Scientist: The target is a DUF3224 domain-containing protein from the Terrabacteria group: MLGDLIGEEQGRITVQRVLPSEHGLPPSVETTFQASGTLLGVTISDMGTYVGTLRPDGTLYGTGTGVIMSPDGAFASWQGTGVGTLGEGGTVSWRGSIVYLSDSPAFAGLRGVAGAFEWETDQSGKASGKLWAWR

The starting nanobody, numbered sequentially along its chain, is: EVQLVESGGGLVQPGRSLTLSCAASGFTSSIGAVTWYRQAPGKQRELVAYIKNGQINYADSVKGRFTISRDNAKNSIYLQMNSLRPEDTALYYCAASQGNNPYLIFAPDYWGQGTQVTVSS

Modelled complex:
Amino acid sequence: MLGDLIGEEQGRITVQRVLPSEHGLPPSVETTFQASGTLLGVTISDMGTYVGTLRPDGTLYGTGTGVIMSPDGAFASWQGTGVGTLGEGGTVSWRGSIVYLSDSPAFAGLRGVAGAFEWETDQSGKASGKLWAWR
Amino acid sequence: EVQLVESGGGLVQPGRSLTLSCAASGFTSSIGAVTWYRQAPGKQRELVAYIKNGQINYADSVKGRFTISRDNAKNSIYLQMNSLRPEDTALYYCAASQGNNPYLIFAPDYWGQGTQVTVSS
């Protein structure tokens, strides 16, 4: 079951690239973003890159990684995997799992936590996310 | 008002050729991608070919037999289909989007009504 909401972010897509596919079609799309918000009550910036690949059922499969930093130098990295639903104008609604790695005391609450995320991108390249601790 | 109108479908014997046409109107020079999709009965719609920023790609099942092309002067897109097979039988759709978001290849904003291609012996 999903637990508490532990993070929220607002940001934007900075780069998107179409990647070649080993099997021709469909291609993959690599997306890079910058965001800011909070995680465990800590103000953060988040920079990530993920690759989305179209599945036969018309949804996207995505994997990504990123880094999170506070103004005081606390640091975490993350890896995530999810499913994306395509919408009008190339918008995507992502749902998935995310895990963190951090030695920073500010992020000690991420130790051993599996996260569930929502990530939404709109036609203008704006993005937003929410993160829950899965319990 | 964006419109896409397909034509050129029909009933043909295996091994023959057809050319599908897609007349586009109401678009500006910001057309980011033009695609051909097809949907056979009981199957999900599949991407056949696309042109994006001059790049052309094909599904493996049609590579070497189908050719997508674009006539900017006529604002038309074509799909030349050679060596047709019964498994190419489907409703063929032209689709397009404004803007550069690459996910528009997978989820185009505008679709034509489709033109039926039937390949039977």

Colleague: All structures and outcomes here are computer predictions, not measurements.

Scientist: What about L104M with D109E in the binder's CDR3? L104 rests against target G89 and G90, and D109 hydrogen-bonds to the G89 backbone.

Colleague: That variant ranks lower, so the start remains our template, the design we build on. No reliable pose emerges. Glutamate keeps the charge, but its extra length may misplace the hydrogen bond.

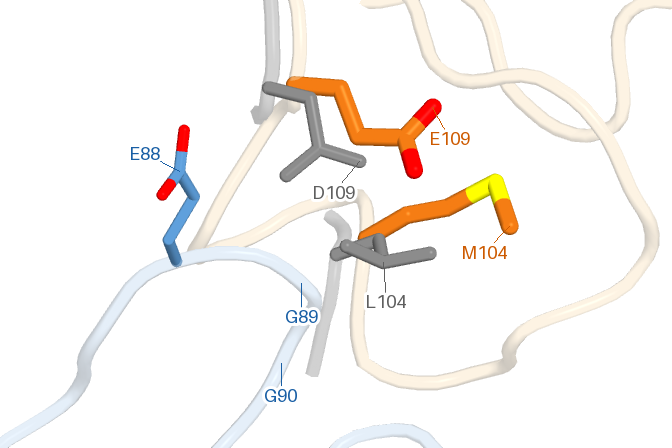
L104M and D109E overlaid on the earlier pose near target E88, G89 and G90, with old side chains gray, new ones orange and target residues blue. Each close-up shows one of several predicted models, with close polar atoms joined by dashes; the description keeps to bonds found in a majority of the models.

Scientist: And P102L with F106Y? P102 touches target Q16 and V29, while F106 meets target P26, P27, V29, L54, L60 and L86.

Colleague: The modelled interface deteriorates, and the binder's placement is uncertain. Losing proline may loosen the loop, or tyrosine's hydroxyl may suit that nonpolar patch poorly.

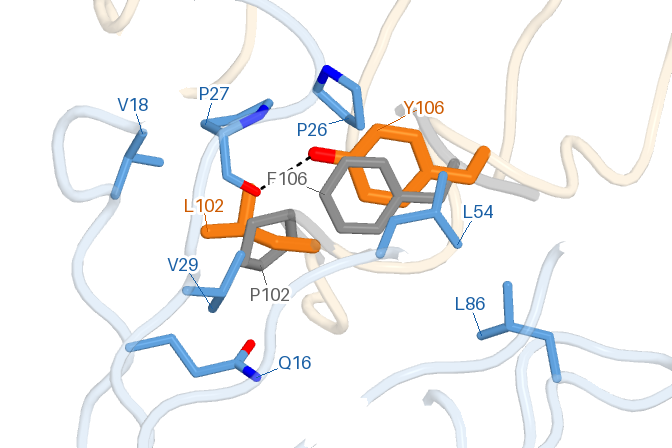
P102L and F106Y near target Q16, P27, V29 and L54.

Scientist: How about Y58T with L104Y? Y58, in CDR2, only grazes target G24 and L25, and L104 covers target G89 and G90.

Colleague: It comes out behind in the prediction, without a dependable pose. Glycines offer mostly backbone, so perhaps there is no pocket for a large ring.

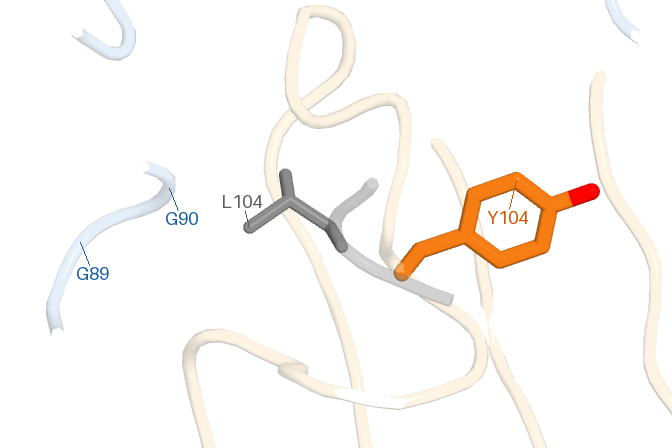
L104Y beside target G89 and G90.

Scientist: What of N101Q with Y103I? N101 hydrogen-bonds to the target's G90 backbone, and Y103 lies against target V29, L60, L86, G90 and V92.

Colleague: The pair is computed to be unfavorable. The new contacts are unresolved, but glutamine may overshoot the backbone, and isoleucine may cover the hydrophobic patch less well than a ring.

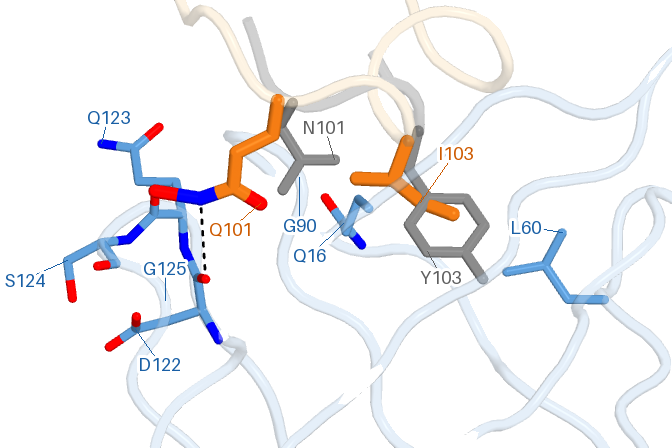
N101Q and Y103I near target L60, G90 and Q123.

Scientist: Suppose Y50W accompanies F106Y? Y50, in CDR2, touches target L25 and P27, and F106 spans the neighboring prolines and leucines.

Colleague: This is predicted to be damaging, with no clear docking arrangement. Both variants containing F106Y fall behind, which casts suspicion on the hydroxyl, though neither isolates it.

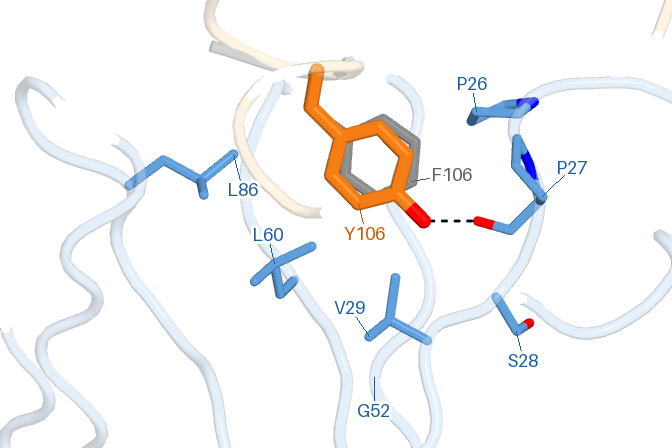
F106Y among target P26, P27, V29, L60 and L86.

Scientist: And P102I with Y103H? Both original residues touch target V29, with Y103 also reaching L60, L86 and V92.

Colleague: The variant ranks below the template and cannot be placed reliably. Histidine is smaller and more polar than tyrosine, so aromaticity alone may not suffice, although losing proline could also be responsible.

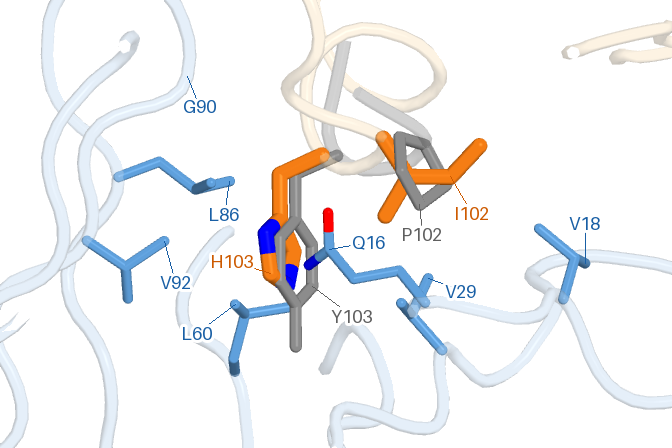
P102I and Y103H near target Q16, V29, L60 and V92.

Scientist: What about N101T with Y103L, replacing the amide bonded to target G90 and the ring against target L60 and V92?

Colleague: The prediction puts it behind, leaving the pose undetermined. Threonine may fall short of the backbone, and leucine lacks tyrosine's broad face.

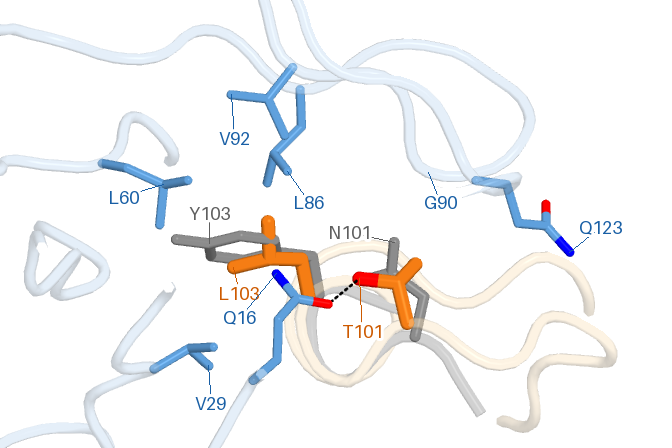
N101T and Y103L near target V29, L60, G90 and V92.

Scientist: How does A33V with A107K fare? A33, in CDR1, has no persistent target contact, and A107, in CDR3, touches target L86.

Colleague: The modelled interface improves greatly, and this becomes the template. K107 lies against target L86 and hydrogen-bonds to its backbone, plausibly because lysine combines a long nonpolar stem with a donor tip. V33 makes no lasting contact, but could contribute indirectly.

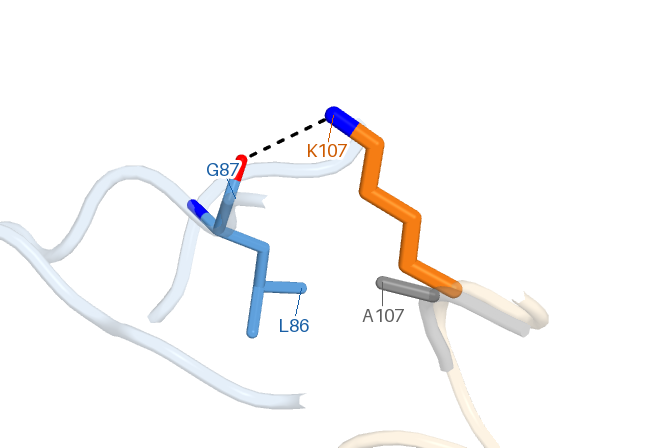
A107K beside target L86 and G87.

Scientist: And Y103W with F106V? Both rings touch target V29, L60 and L86, and F106 also reaches P27 and L54.

Colleague: The pair is predicted to be advantageous and is carried forward. W103 gains target G52 and loses G90, while V106 touches only target L54. Binder I105 now meets target P27, and binder N57 eases away from L25. K107 gains target G87 but loses its hydrogen bond, so that bond seems dispensable. A smaller residue at 106 may make room for tryptophan.

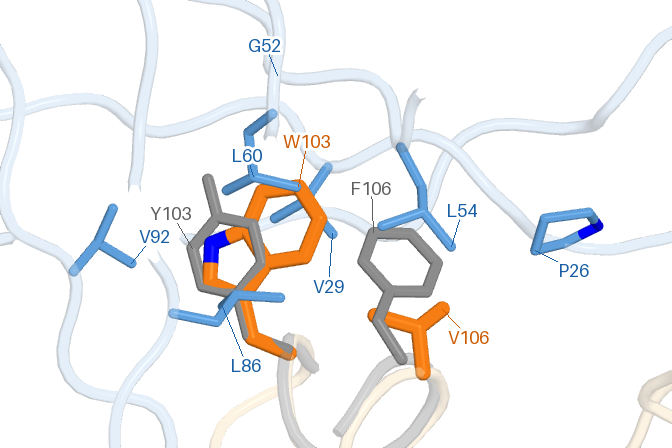
Y103W and F106V among target V29, G52, L54, L60 and L86.

Scientist: What about K52L with W103Y? Binder K52, in CDR2, brushes target V18, and W103 covers target V29, G52, L60, L86 and V92.

Colleague: It ranks lower, so the template stays. The new leucine still only skims V18, and Y103 loses target G52. Reduced coverage could matter, but so could removing the lysine.

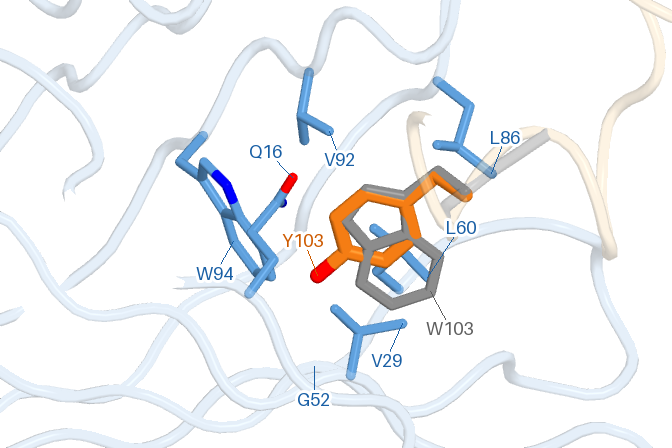
W103Y near target V29, G52, L60, L86 and V92.

Scientist: Suppose N101Q comes with D109Q? The originals hydrogen-bond to the target backbone at G90 and G89, respectively.

Colleague: That is computed to be unfavorable. Q101 bonds to the backbone of target Q123 instead, and Q109 hardly reaches G89. Binder K52 and I105 gain contact with target V18, apparently too little compensation. Shorter side chains seem better matched to this glycine-rich turn.

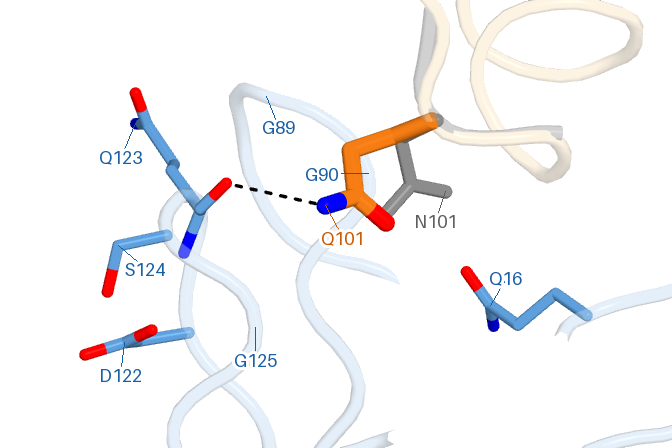
N101Q near target G89, G90 and Q123.

Scientist: And W103Y with K107R? W103 reaches across the hydrophobic patch to target G52, and K107 lies along target L86 and G87.

Colleague: The substitutions are predicted to be tolerated, ranking about level, and the template is unchanged. Y103 loses G52, while R107 keeps lysine's partners. Either the G52 contact matters little or arginine offsets its loss.

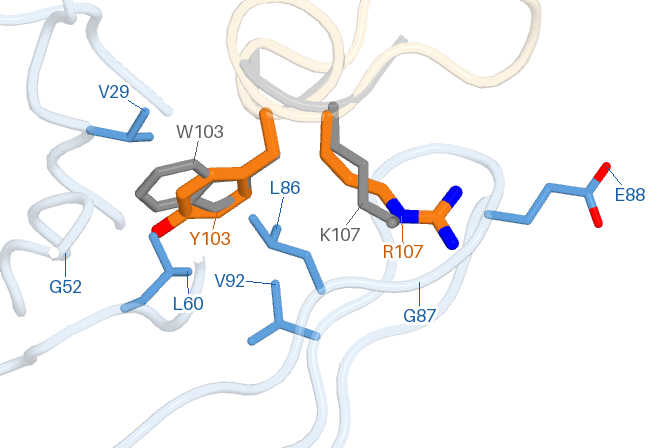
W103Y and K107R near target G52, L60, L86 and G87.

Scientist: What of N57D with V106L? N57, in CDR2, now just grazes target G24 and L25, and V106 touches target L54.

Colleague: This comes out ahead in the prediction and becomes the template. D57 settles against L25, and L106 trades L54 for target P26. Binder K52 and I105 gain target V18, and W103 gains target G90. The binder may sit more snugly, though neither substitution can take sole credit, and the contacts don't explain a role for aspartate's charge.

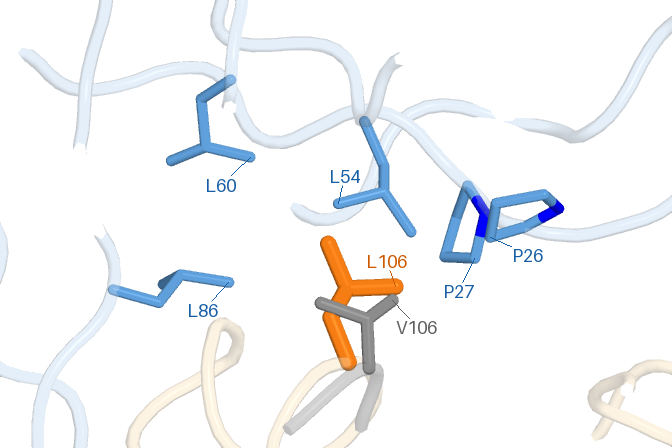
V106L among target P26, P27, L54, L60 and L86.

Scientist: How about W103Y with K107F? W103 covers the target patch including G52 and G90, and K107 rests on target L86 and G87.

Colleague: The modelled interface holds roughly steady, and we keep the template. Y103 again loses G52, and F107 touches the same residues as lysine. That suggests packing matters more than positive charge at 107.

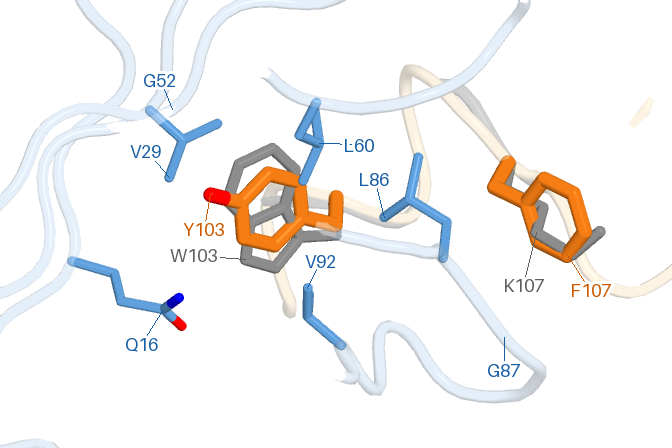
W103Y and K107F near target V29, G52, L86 and G87.

Scientist: And P102Q with D109N? P102 sits against target Q16 and V29, and D109 bonds to the target's G89 backbone.

Colleague: It ranks far lower, with no trustworthy pose. Glutamine removes proline's backbone restraint, and asparagine is generally a weaker hydrogen-bond acceptor than aspartate. Either could unsettle CDR3.

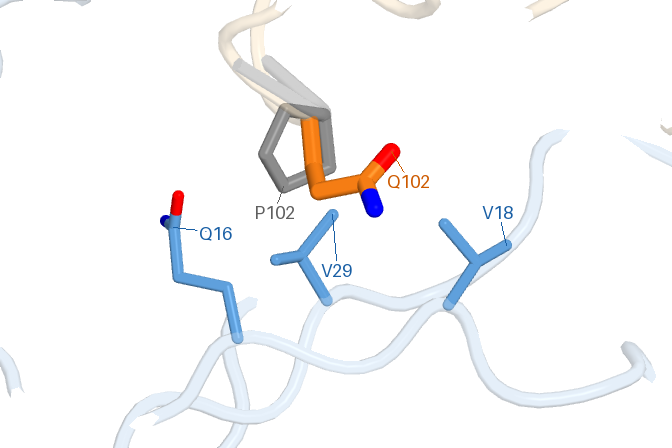
P102Q beside target Q16, V18 and V29.

Scientist: What about N101Y with P102V? N101 bonds to the backbone of target G90, and P102 meets target Q16 and V29.

Colleague: The modelled interface deteriorates sharply. V102 keeps proline's partners. Y101 still touches G90 and reaches target D122 and Q123, but its hydrogen bond moves to the D122 backbone. K107 regains its bond to target L86, yet D109 loses its bond to G89, and binder K52 and I105 leave target V18. The bulky ring or looser backbone may shift the loop, so new hydrogen bonds need not mean a better fit.

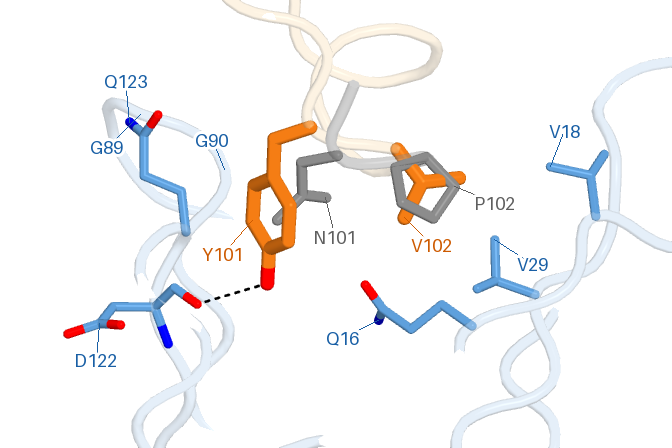
N101Y and P102V near target Q16, V29, G90, D122 and Q123.

Scientist: Which design ranks highest overall?

Colleague: The one carrying A33V, N57D, Y103W, F106L and A107K, which ranks far above the start and has a confidently predicted interface: EVQLVESGGGLVQPGRSLTLSCAASGFTSSIGVVTWYRQAPGKQRELVAYIKNGQIDYADSVKGRFTISRDNAKNSIYLQMNSLRPEDTALYYCAASQGNNPWLILKPDYWGQGTQVTVSS

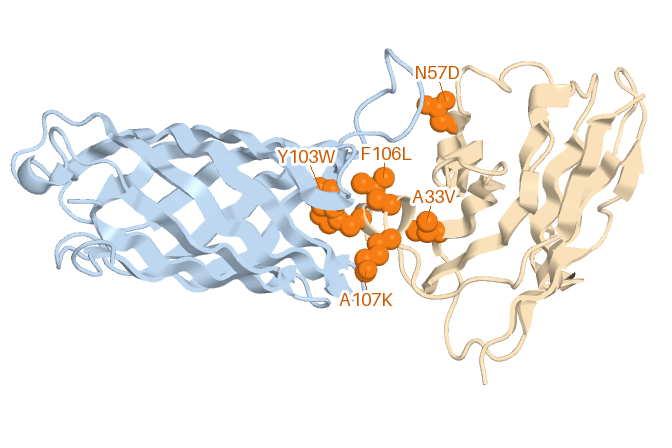
The final complex, with the target pale blue, the binder pale orange and side chains that differ from the start as orange spheres.

Scientist: So what does this target want from a binder?

Colleague: The predictions favor a CDR3 that covers a hydrophobic patch and hydrogen-bonds to the adjoining turn. That means a large aromatic at 103, tryptophan or tyrosine, over target V29, L60, L86 and V92. Beside it they favor an aliphatic residue such as leucine at 106, and a side chain at 107 long enough to lie along target L86 and G87, as lysine, arginine and phenylalanine do.

They also favor keeping short, polar N101 and D109 for the backbone of target G90 and G89, with rigid P102 and nonpolar L104. At the edge, binder L47, Y50 and D57 meet target L25, while K52 and I105 meet target V18.

Because the substitutions come in pairs, individual effects remain inferences. Still, the predictions argue against replacing P102, lengthening 101 or 109, putting isoleucine, leucine or histidine at 103, or placing tyrosine at 106.